Designing an antibody Fv against a molybdopterin synthase sulfur carrier subunit

The starting design is a 225-residue antibody Fv, modelled with its VH loops against the strands and neighbouring loops of a bacterial molybdopterin synthase sulfur carrier subunit, and its VL loops reaching a short helix.

Target: MEIEVKLFATLRDYLPKGSSRFSCKMKVDGSTRVQDILSRLKIPEEMPKIILVNGVHGKKDQLLKEGDVLSIFPPVAGG

Starting design: VH: QITLKESGPTLVKPTQTLTLTCTFSGFLLDSIVSMDSWIRQPPGKALEWLASITWDDAIFYNPSLKSRLTVTKDTSKNQVVLTMTNMDPVDTATYYCARFDDDYNDYWGQGTLVTVSS VL: DIQMTQSPSSLSTSVGDRVTITCRASQDIRYYLAWYQQKPGKAPKLLIYDATSLQSGVASRFSGSGSGTDFTFTISSLQPEDVATYFCQQDYTIQLTFGQGTKLEIK

Structure prediction before any mutation:
Amino acid sequence: MEIEVKLFATLRDYLPKGSSRFSCKMKVDGSTRVQDILSRLKIPEEMPKIILVNGVHGKKDQLLKEGDVLSIFPPVAGG
Amino acid sequence: QITLKESGPTLVKPTQTLTLTCTFSGFLLDSIVSMDSWIRQPPGKALEWLASITWDDAIFYNPSLKSRLTVTKDTSKNQVVLTMTNMDPVDTATYYCARFDDDYNDYWGQGTLVTVSS
Amino acid sequence: DIQMTQSPSSLSTSVGDRVTITCRASQDIRYYLAWYQQKPGKAPKLLIYDATSLQSGVASRFSGSGSGTDFTFTISSLQPEDVATYFCQQDYTIQLTFGQGTKLEIK
Repeated sequence: MEIEVKLFATLRDYLPKGSSRFSCKMKVDGSTRVQDILSRLKIPEEMPKIILVNGVHGKKDQLLKEGDVLSIFPPVAGG
Repeated sequence: QITLKESGPTLVKPTQTLTLTCTFSGFLLDSIVSMDSWIRQPPGKALEWLASITWDDAIFYNPSLKSRLTVTKDTSKNQVVLTMTNMDPVDTATYYCARFDDDYNDYWGQGTLVTVSS
Repeated sequence: DIQMTQSPSSLSTSVGDRVTITCRASQDIRYYLAWYQQKPGKAPKLLIYDATSLQSGVASRFSGSGSGTDFTFTISSLQPEDVATYFCQQDYTIQLTFGQGTKLEIK
């Protein structure tokens, strides 16, 4: 299974080498959760962040499936 | 060829609401990973970011202006729209829309000068 | 927010001269800095992205260097068509911020 991961602003530091400007593809299995992707990319768990899965607010414990789009943003105050 | 064009009024009175439209040509609005932004430049001053909307509909506002700003997207018209309430003479600026895409392409509209005056 | 302090504010020099413009960020922005050229009445044109990468179609006399907080933009040999305002922009945060610009003129 494969998902697309999109990281914006400061989170682009965590994209693997060879990634596009905002995105990379990652392999997952039927037990992979959002928090597992955060760990694989070494994104600090305590860092404030906005998580979208397929354009909808997602949770860290949400399971991921083939073709999912995971978008992660740092917050902007008041935004 | 991708182009962006700002449209809207060029003269606005104090306290009125400004509505600006960014029209995209040469591609469908949702067809590429991007961050689409409204940015203004007061005469003789630095550019100031106002708001952004992403391909997947995340919206971000400049915190100092958040209460006055609304961004919407109309995919049927291939447009991004900025609304800014309670205009004041200090808001006189050239307003740009811009697209920052996944392939390191940066596209800017030509800009539209908006004057806020009695 | 991240403040971008650019210097000098204006520069007047001769064709063929080396031009150097600096930009300082108020905090570490890694390499997330762009340099733009803006001519009167025109939109900004991207020259350099990610601090050092030359945009496609941009002349090789333009270059960028630096990382962290201190960044430099260089024109190796000034040409008449390079008369413009130049400014830096950080995109490390969602709130984009811009240098105030350097107006470049020919003596």

Nothing here is measured: the structures are computed, and so is every effect on binding. Numbering runs sequentially along each chain, without an antibody scheme. Binder residues are marked VH or VL, and unmarked residues belong to the target.

A hydrophobic patch formed by target F8, F73 and V76 meets VH M35, T54, A58 and F60, along with VL I94. Target R21 is surrounded by CDR-H3 and forms salt bridges with VH D106 and VL D91. On the helix, target R12 pairs with VL D91, and target D13 with VL R30. This design is the first parent sequence, the best so far on which each trial builds.

Trial 1. VH D102L with VH Y104Q: a much worse predicted binder. In the parent sequence, VH D102 hydrogen-bonds to S23 and the backbone of R21 and F22, while VH Y104 rests against R21. Leucine has no side-chain oxygens for those bonds, and glutamine lacks a ring to lay against arginine. Either loss could matter, but the variant has no reliable pose to show its new contacts.

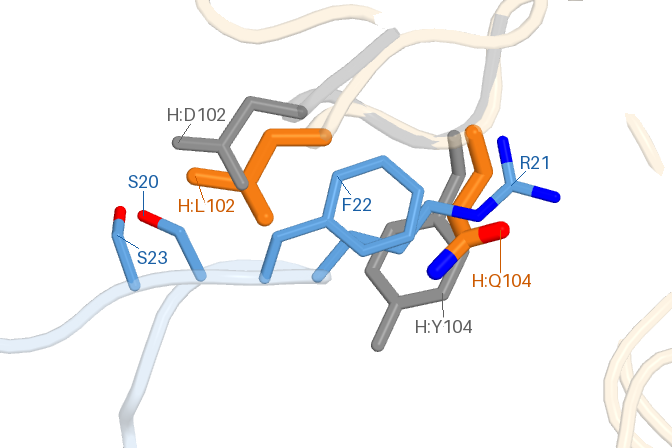
VH D102L and Y104Q laid onto the parent's pose near target S20, R21, F22 and S23, with old side chains gray, new ones orange and target residues blue. Here and below, any dashes link polar atoms that lie close in one sampled model; only those that persist from model to model count as bonds in the text.

Trial 2. With VH D56E, VH D102E and VL R30L, affinity is expected to fall sharply. Both acids keep their charge but grow by one carbon, which could disturb the hydrogen bonds from VH D56 to S71 and from VH D102 to the R21 loop. Leucine also cannot keep the salt bridge between VL R30 and D13. The pose is uncertain, and the three effects cannot be separated.

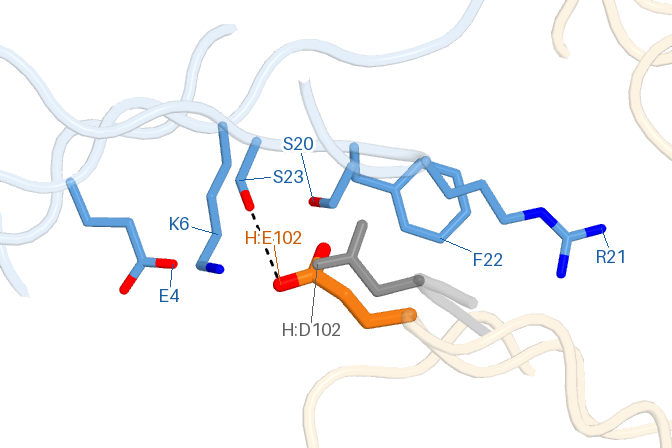
VH D102E near target E4, K6 and S20 to S23.

Trial 3. The predicted affinity of the VH F60R, D101W and D106W variant drops steeply. VH F60 normally lies against F73 and V76, while VH D101 holds R21 through its backbone and VH D106 through its charge. No dependable pose emerges. A charge on the hydrophobic patch and two bulky rings around R21 are both plausible causes.

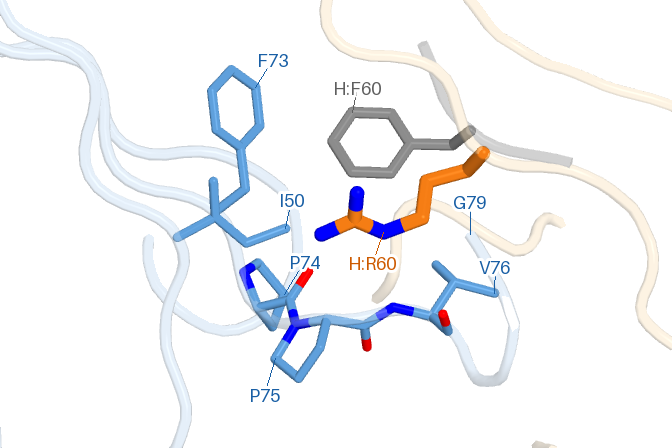
VH F60R laid onto the parent's pose near target I50, F73, P74 and V76.

Trial 4. Relative to the parent sequence, VH Y104V, VL R30N and VL Y92F make the modelled interaction much weaker. Valine offers R21 less surface than tyrosine, and asparagine has no charge to pair with D13. Phenylalanine could in principle keep the packing and backbone bond that VL Y92 makes with T10, so it seems the mildest replacement, though the pose is too uncertain to confirm this.

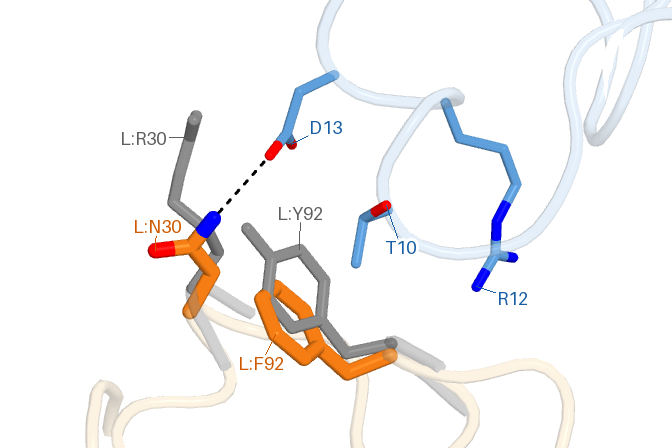
VL Y92F and R30N beside target T10, R12 and D13.

Trial 5. Predicted binding after VH Y61W and VH D102M is much weaker. VH Y61 only grazes V76, whereas VH D102 makes several hydrogen bonds that a methionine side chain cannot supply. That makes the lost aspartate the likelier cause, although without a settled pose the larger tryptophan cannot be cleared.

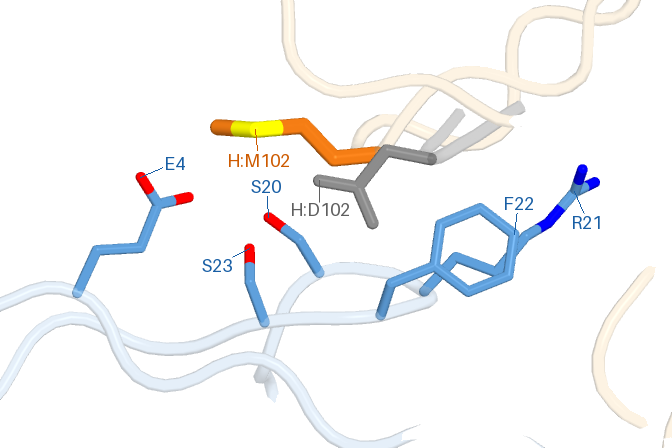
VH D102M near target E4 and S20 to S23.

Trial 6. VH F60E, VH Y61Q and VL T93S: a far worse binder in the prediction. VH Y61 and VL T93 make only glancing contact, the latter with A9 and T10, but VH F60 covers F73 and V76. Putting a carboxylate against those nonpolar side chains is probably costly, though the variant cannot be placed with confidence.

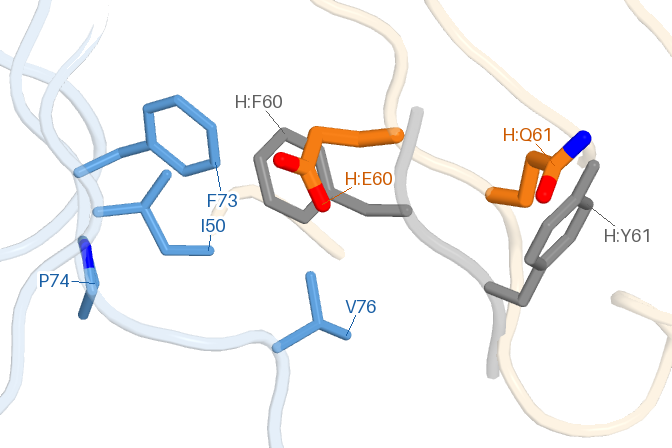
VH F60E and Y61Q beside target I50, F73, P74 and V76.

Trial 7. With VH W55Y and VL D91Y, affinity is predicted to decrease. VH W55 leans on K6, and VL D91 forms salt bridges with both R12 and R21. The new contacts are unresolved, but tyrosine would leave those two arginines without their shared counter-charge, which may explain the decline.

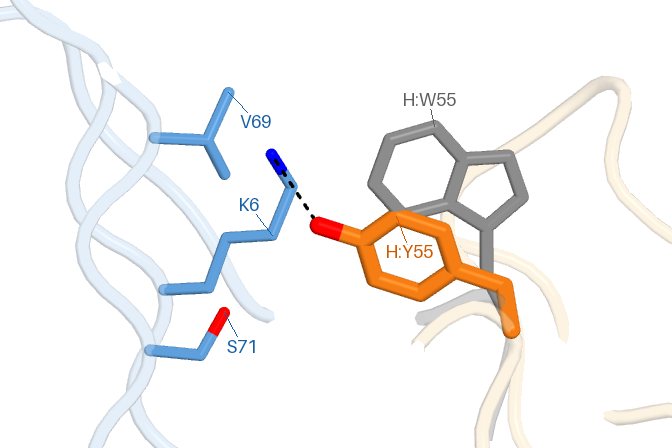
VH W55Y near target K6, V69 and S71.

Trial 8. The computed affinity of the VH Y104H and VL T93N variant falls a long way. Histidine offers R21 a smaller, more polar ring, and asparagine alters a residue next to VL Y92 and its backbone bond to T10. Both replacements look modest, and with no trustworthy pose, the contacts do not explain so large a loss.

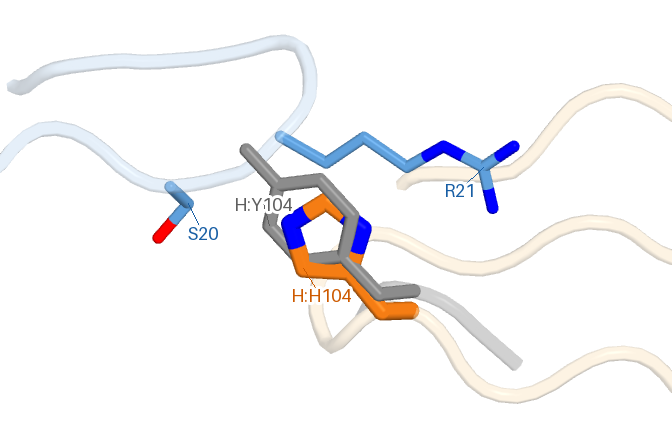
VH Y104H beside target S20 and R21.

Trial 9. Compared with the parent sequence, VH F100L and VH D102S make the predicted interaction far weaker. VH F100 only brushes R21 and F22, though it may help shape CDR-H3. Serine can hydrogen-bond, but it is shorter than aspartate and uncharged, so it may not hold the R21 loop as well. The pose is again unreliable.

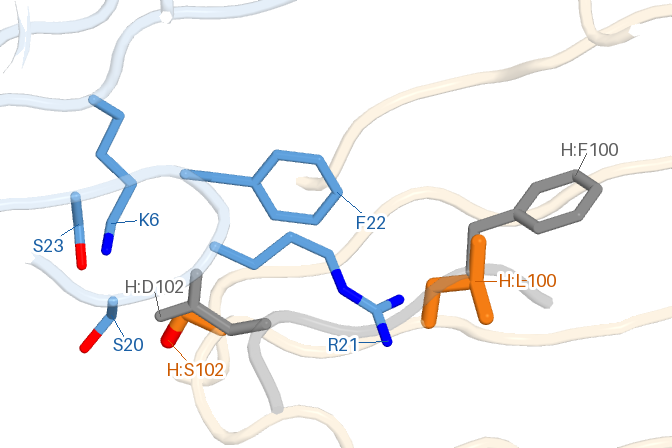
VH D102S and F100L near target K6 and S20 to S23.

Trial 10. Binding after VH F60W and VH Y104W is predicted to be weaker. Both positions stay aromatic, yet the variant finds no convincing pose. Their original contacts, with F73 and V76 and with R21 respectively, may depend on ring size and shape as well as hydrophobic surface.

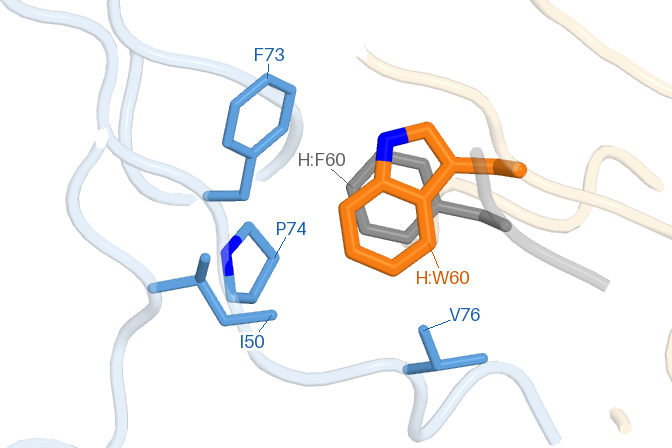
VH F60W beside target I50, F73, P74 and V76.

Trial 11. VH D30G, VH I59E and VH D106G: a better predicted binder. VH positions 30 and 59 make no lasting contact with the target before or after. The glycine at VH 106 gives up a salt bridge to R21, while VL I94 gains packing against A9. These contacts do not clearly explain the improvement; perhaps the glycines let the loops settle differently. All three replacements carry forward into the new parent sequence.

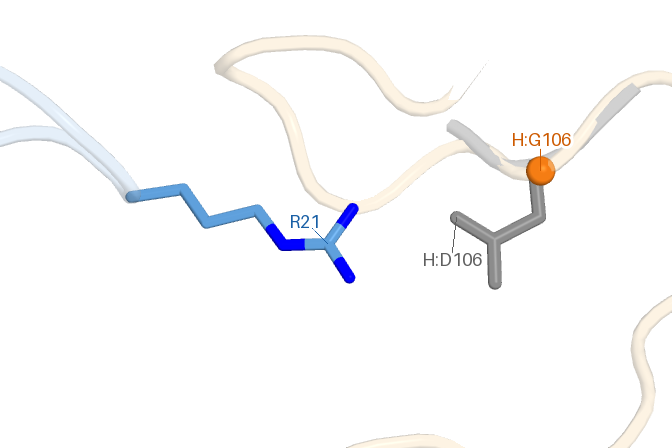
VH D106G beside target R21.

Trial 12. With VL R30E, Y32E and D91S, affinity is expected to drop greatly. In the parent sequence, VL R30 and Y32 both bond to D13, and VL D91 pairs with R12 and R21. The replacements would put two negative charges near D13 and remove one from the arginines. That mismatch probably contributes, although no firm pose shows it.

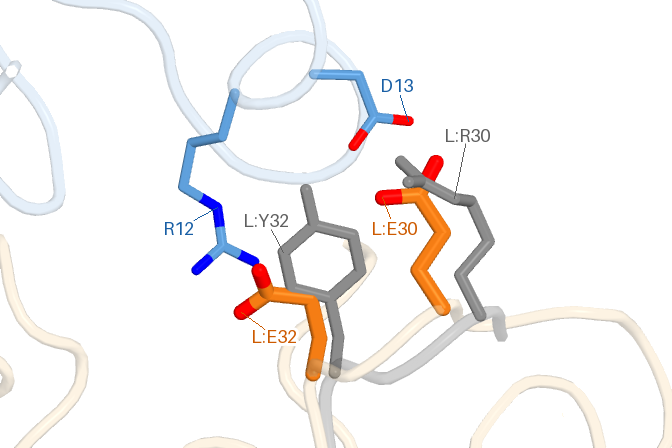
VL R30E and Y32E laid onto the parent's pose beside target R12 and D13.

Trial 13. The modelled affinity of the VH Y104N and VL Y32F variant is much reduced. Phenylalanine lacks the hydroxyl that VL Y32 can offer D13, and asparagine removes the ring from beside R21. With two replacements and an uncertain pose, the cost of the hydroxyl alone is unknown.

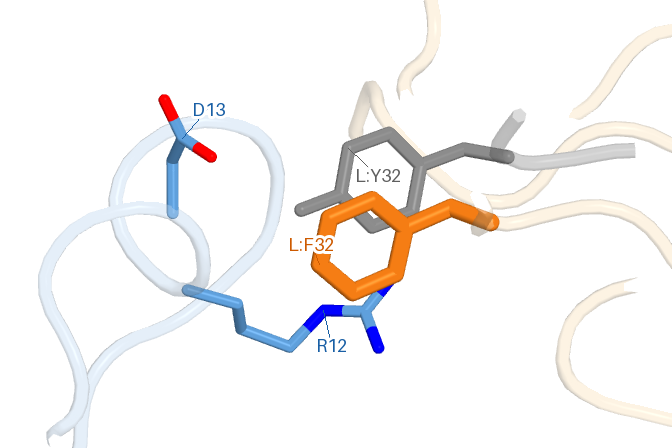
VL Y32F beside target R12 and D13.

Trial 14. Relative to the parent sequence, VH M35Y, D101Q and Y104E make the computed interaction much weaker. A rigid tyrosine may crowd F8 where the flexible VH M35 fits. Glutamine could keep the backbone bond from VH D101 to R21, while glutamate trades ring packing on that arginine for a possible charge pair. No clear pose shows whether such a pair forms.

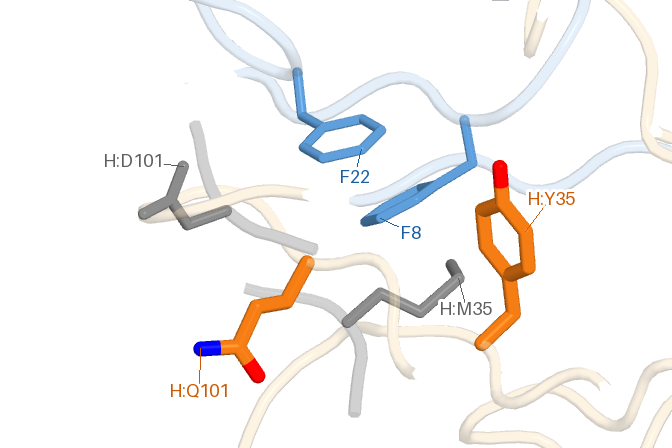
VH D101Q and M35Y near target F8 and F22.

Trial 15. Predicted binding after VH W55D and VH D56E is much stronger. Where VH W55 rests against K6 and V69, the new VH D55 forms a salt bridge with K6. VH E56 adds a second bridge to K6, keeps the hydrogen bond to S71 and reaches the backbone of target G55. Elsewhere, VH V33 takes over from VH T54 against F8, while VH D102 loses its packing on F22 and VL R30 its packing on D13. Pairing the lysine with two acids probably drives the gain, but neither replacement is tested alone. VH D56E also appears in trial 2, so its companions evidently matter. Both replacements are kept.

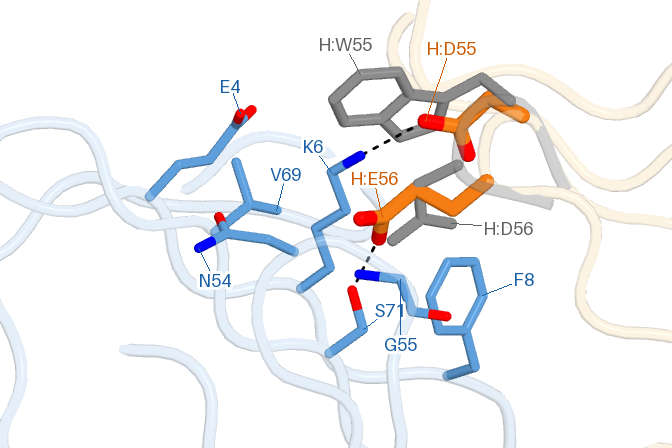
VH D56E and W55D with nearby target residues, including K6, G55, V69 and S71.

The best design is the trial 15 variant, which carries VH D30G, W55D, D56E, I59E and D106G and an unchanged VL. Its interface is modelled with confidence, and it is predicted to bind far better than the start.

Final design: VH: QITLKESGPTLVKPTQTLTLTCTFSGFLLGSIVSMDSWIRQPPGKALEWLASITDEDAEFYNPSLKSRLTVTKDTSKNQVVLTMTNMDPVDTATYYCARFDDDYNGYWGQGTLVTVSS VL: DIQMTQSPSSLSTSVGDRVTITCRASQDIRYYLAWYQQKPGKAPKLLIYDATSLQSGVASRFSGSGSGTDFTFTISSLQPEDVATYFCQQDYTIQLTFGQGTKLEIK

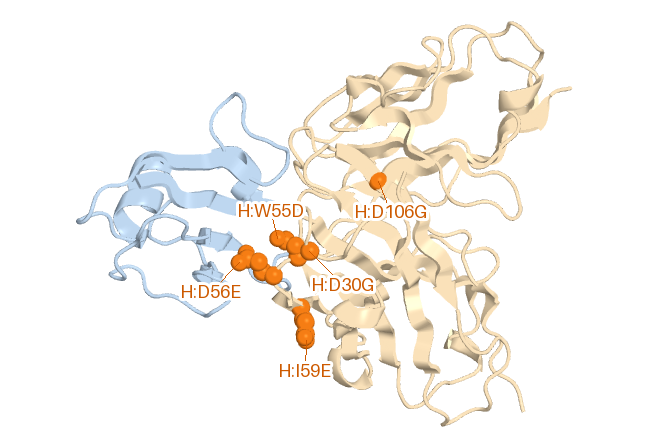
The whole final complex, with the target pale blue, the binder pale orange and side chains that differ from the start as orange spheres.

So what does this target want? Every trial changes several residues, so advice on single positions is inference. The predictions favor matched charges: acids at VH 55 and 56 for K6, aspartate at VL 91 for R12 and R21, and arginine at VL 30, supported by tyrosine at VL 32, for D13. At the R21 loop they favor aspartate at VH 102 for hydrogen bonding and tyrosine at VH 104 for packing, since every variant replacing either fares worse. The salt bridge from VH 106, by contrast, appears dispensable.

Over F8, F73 and V76, the predictions favor nonpolar side chains that fit, as VH V33, M35, A58 and F60 and VL I94 do. They argue against putting charge on that patch, placing acids beside D13, or assuming that a larger aromatic ring will pack better.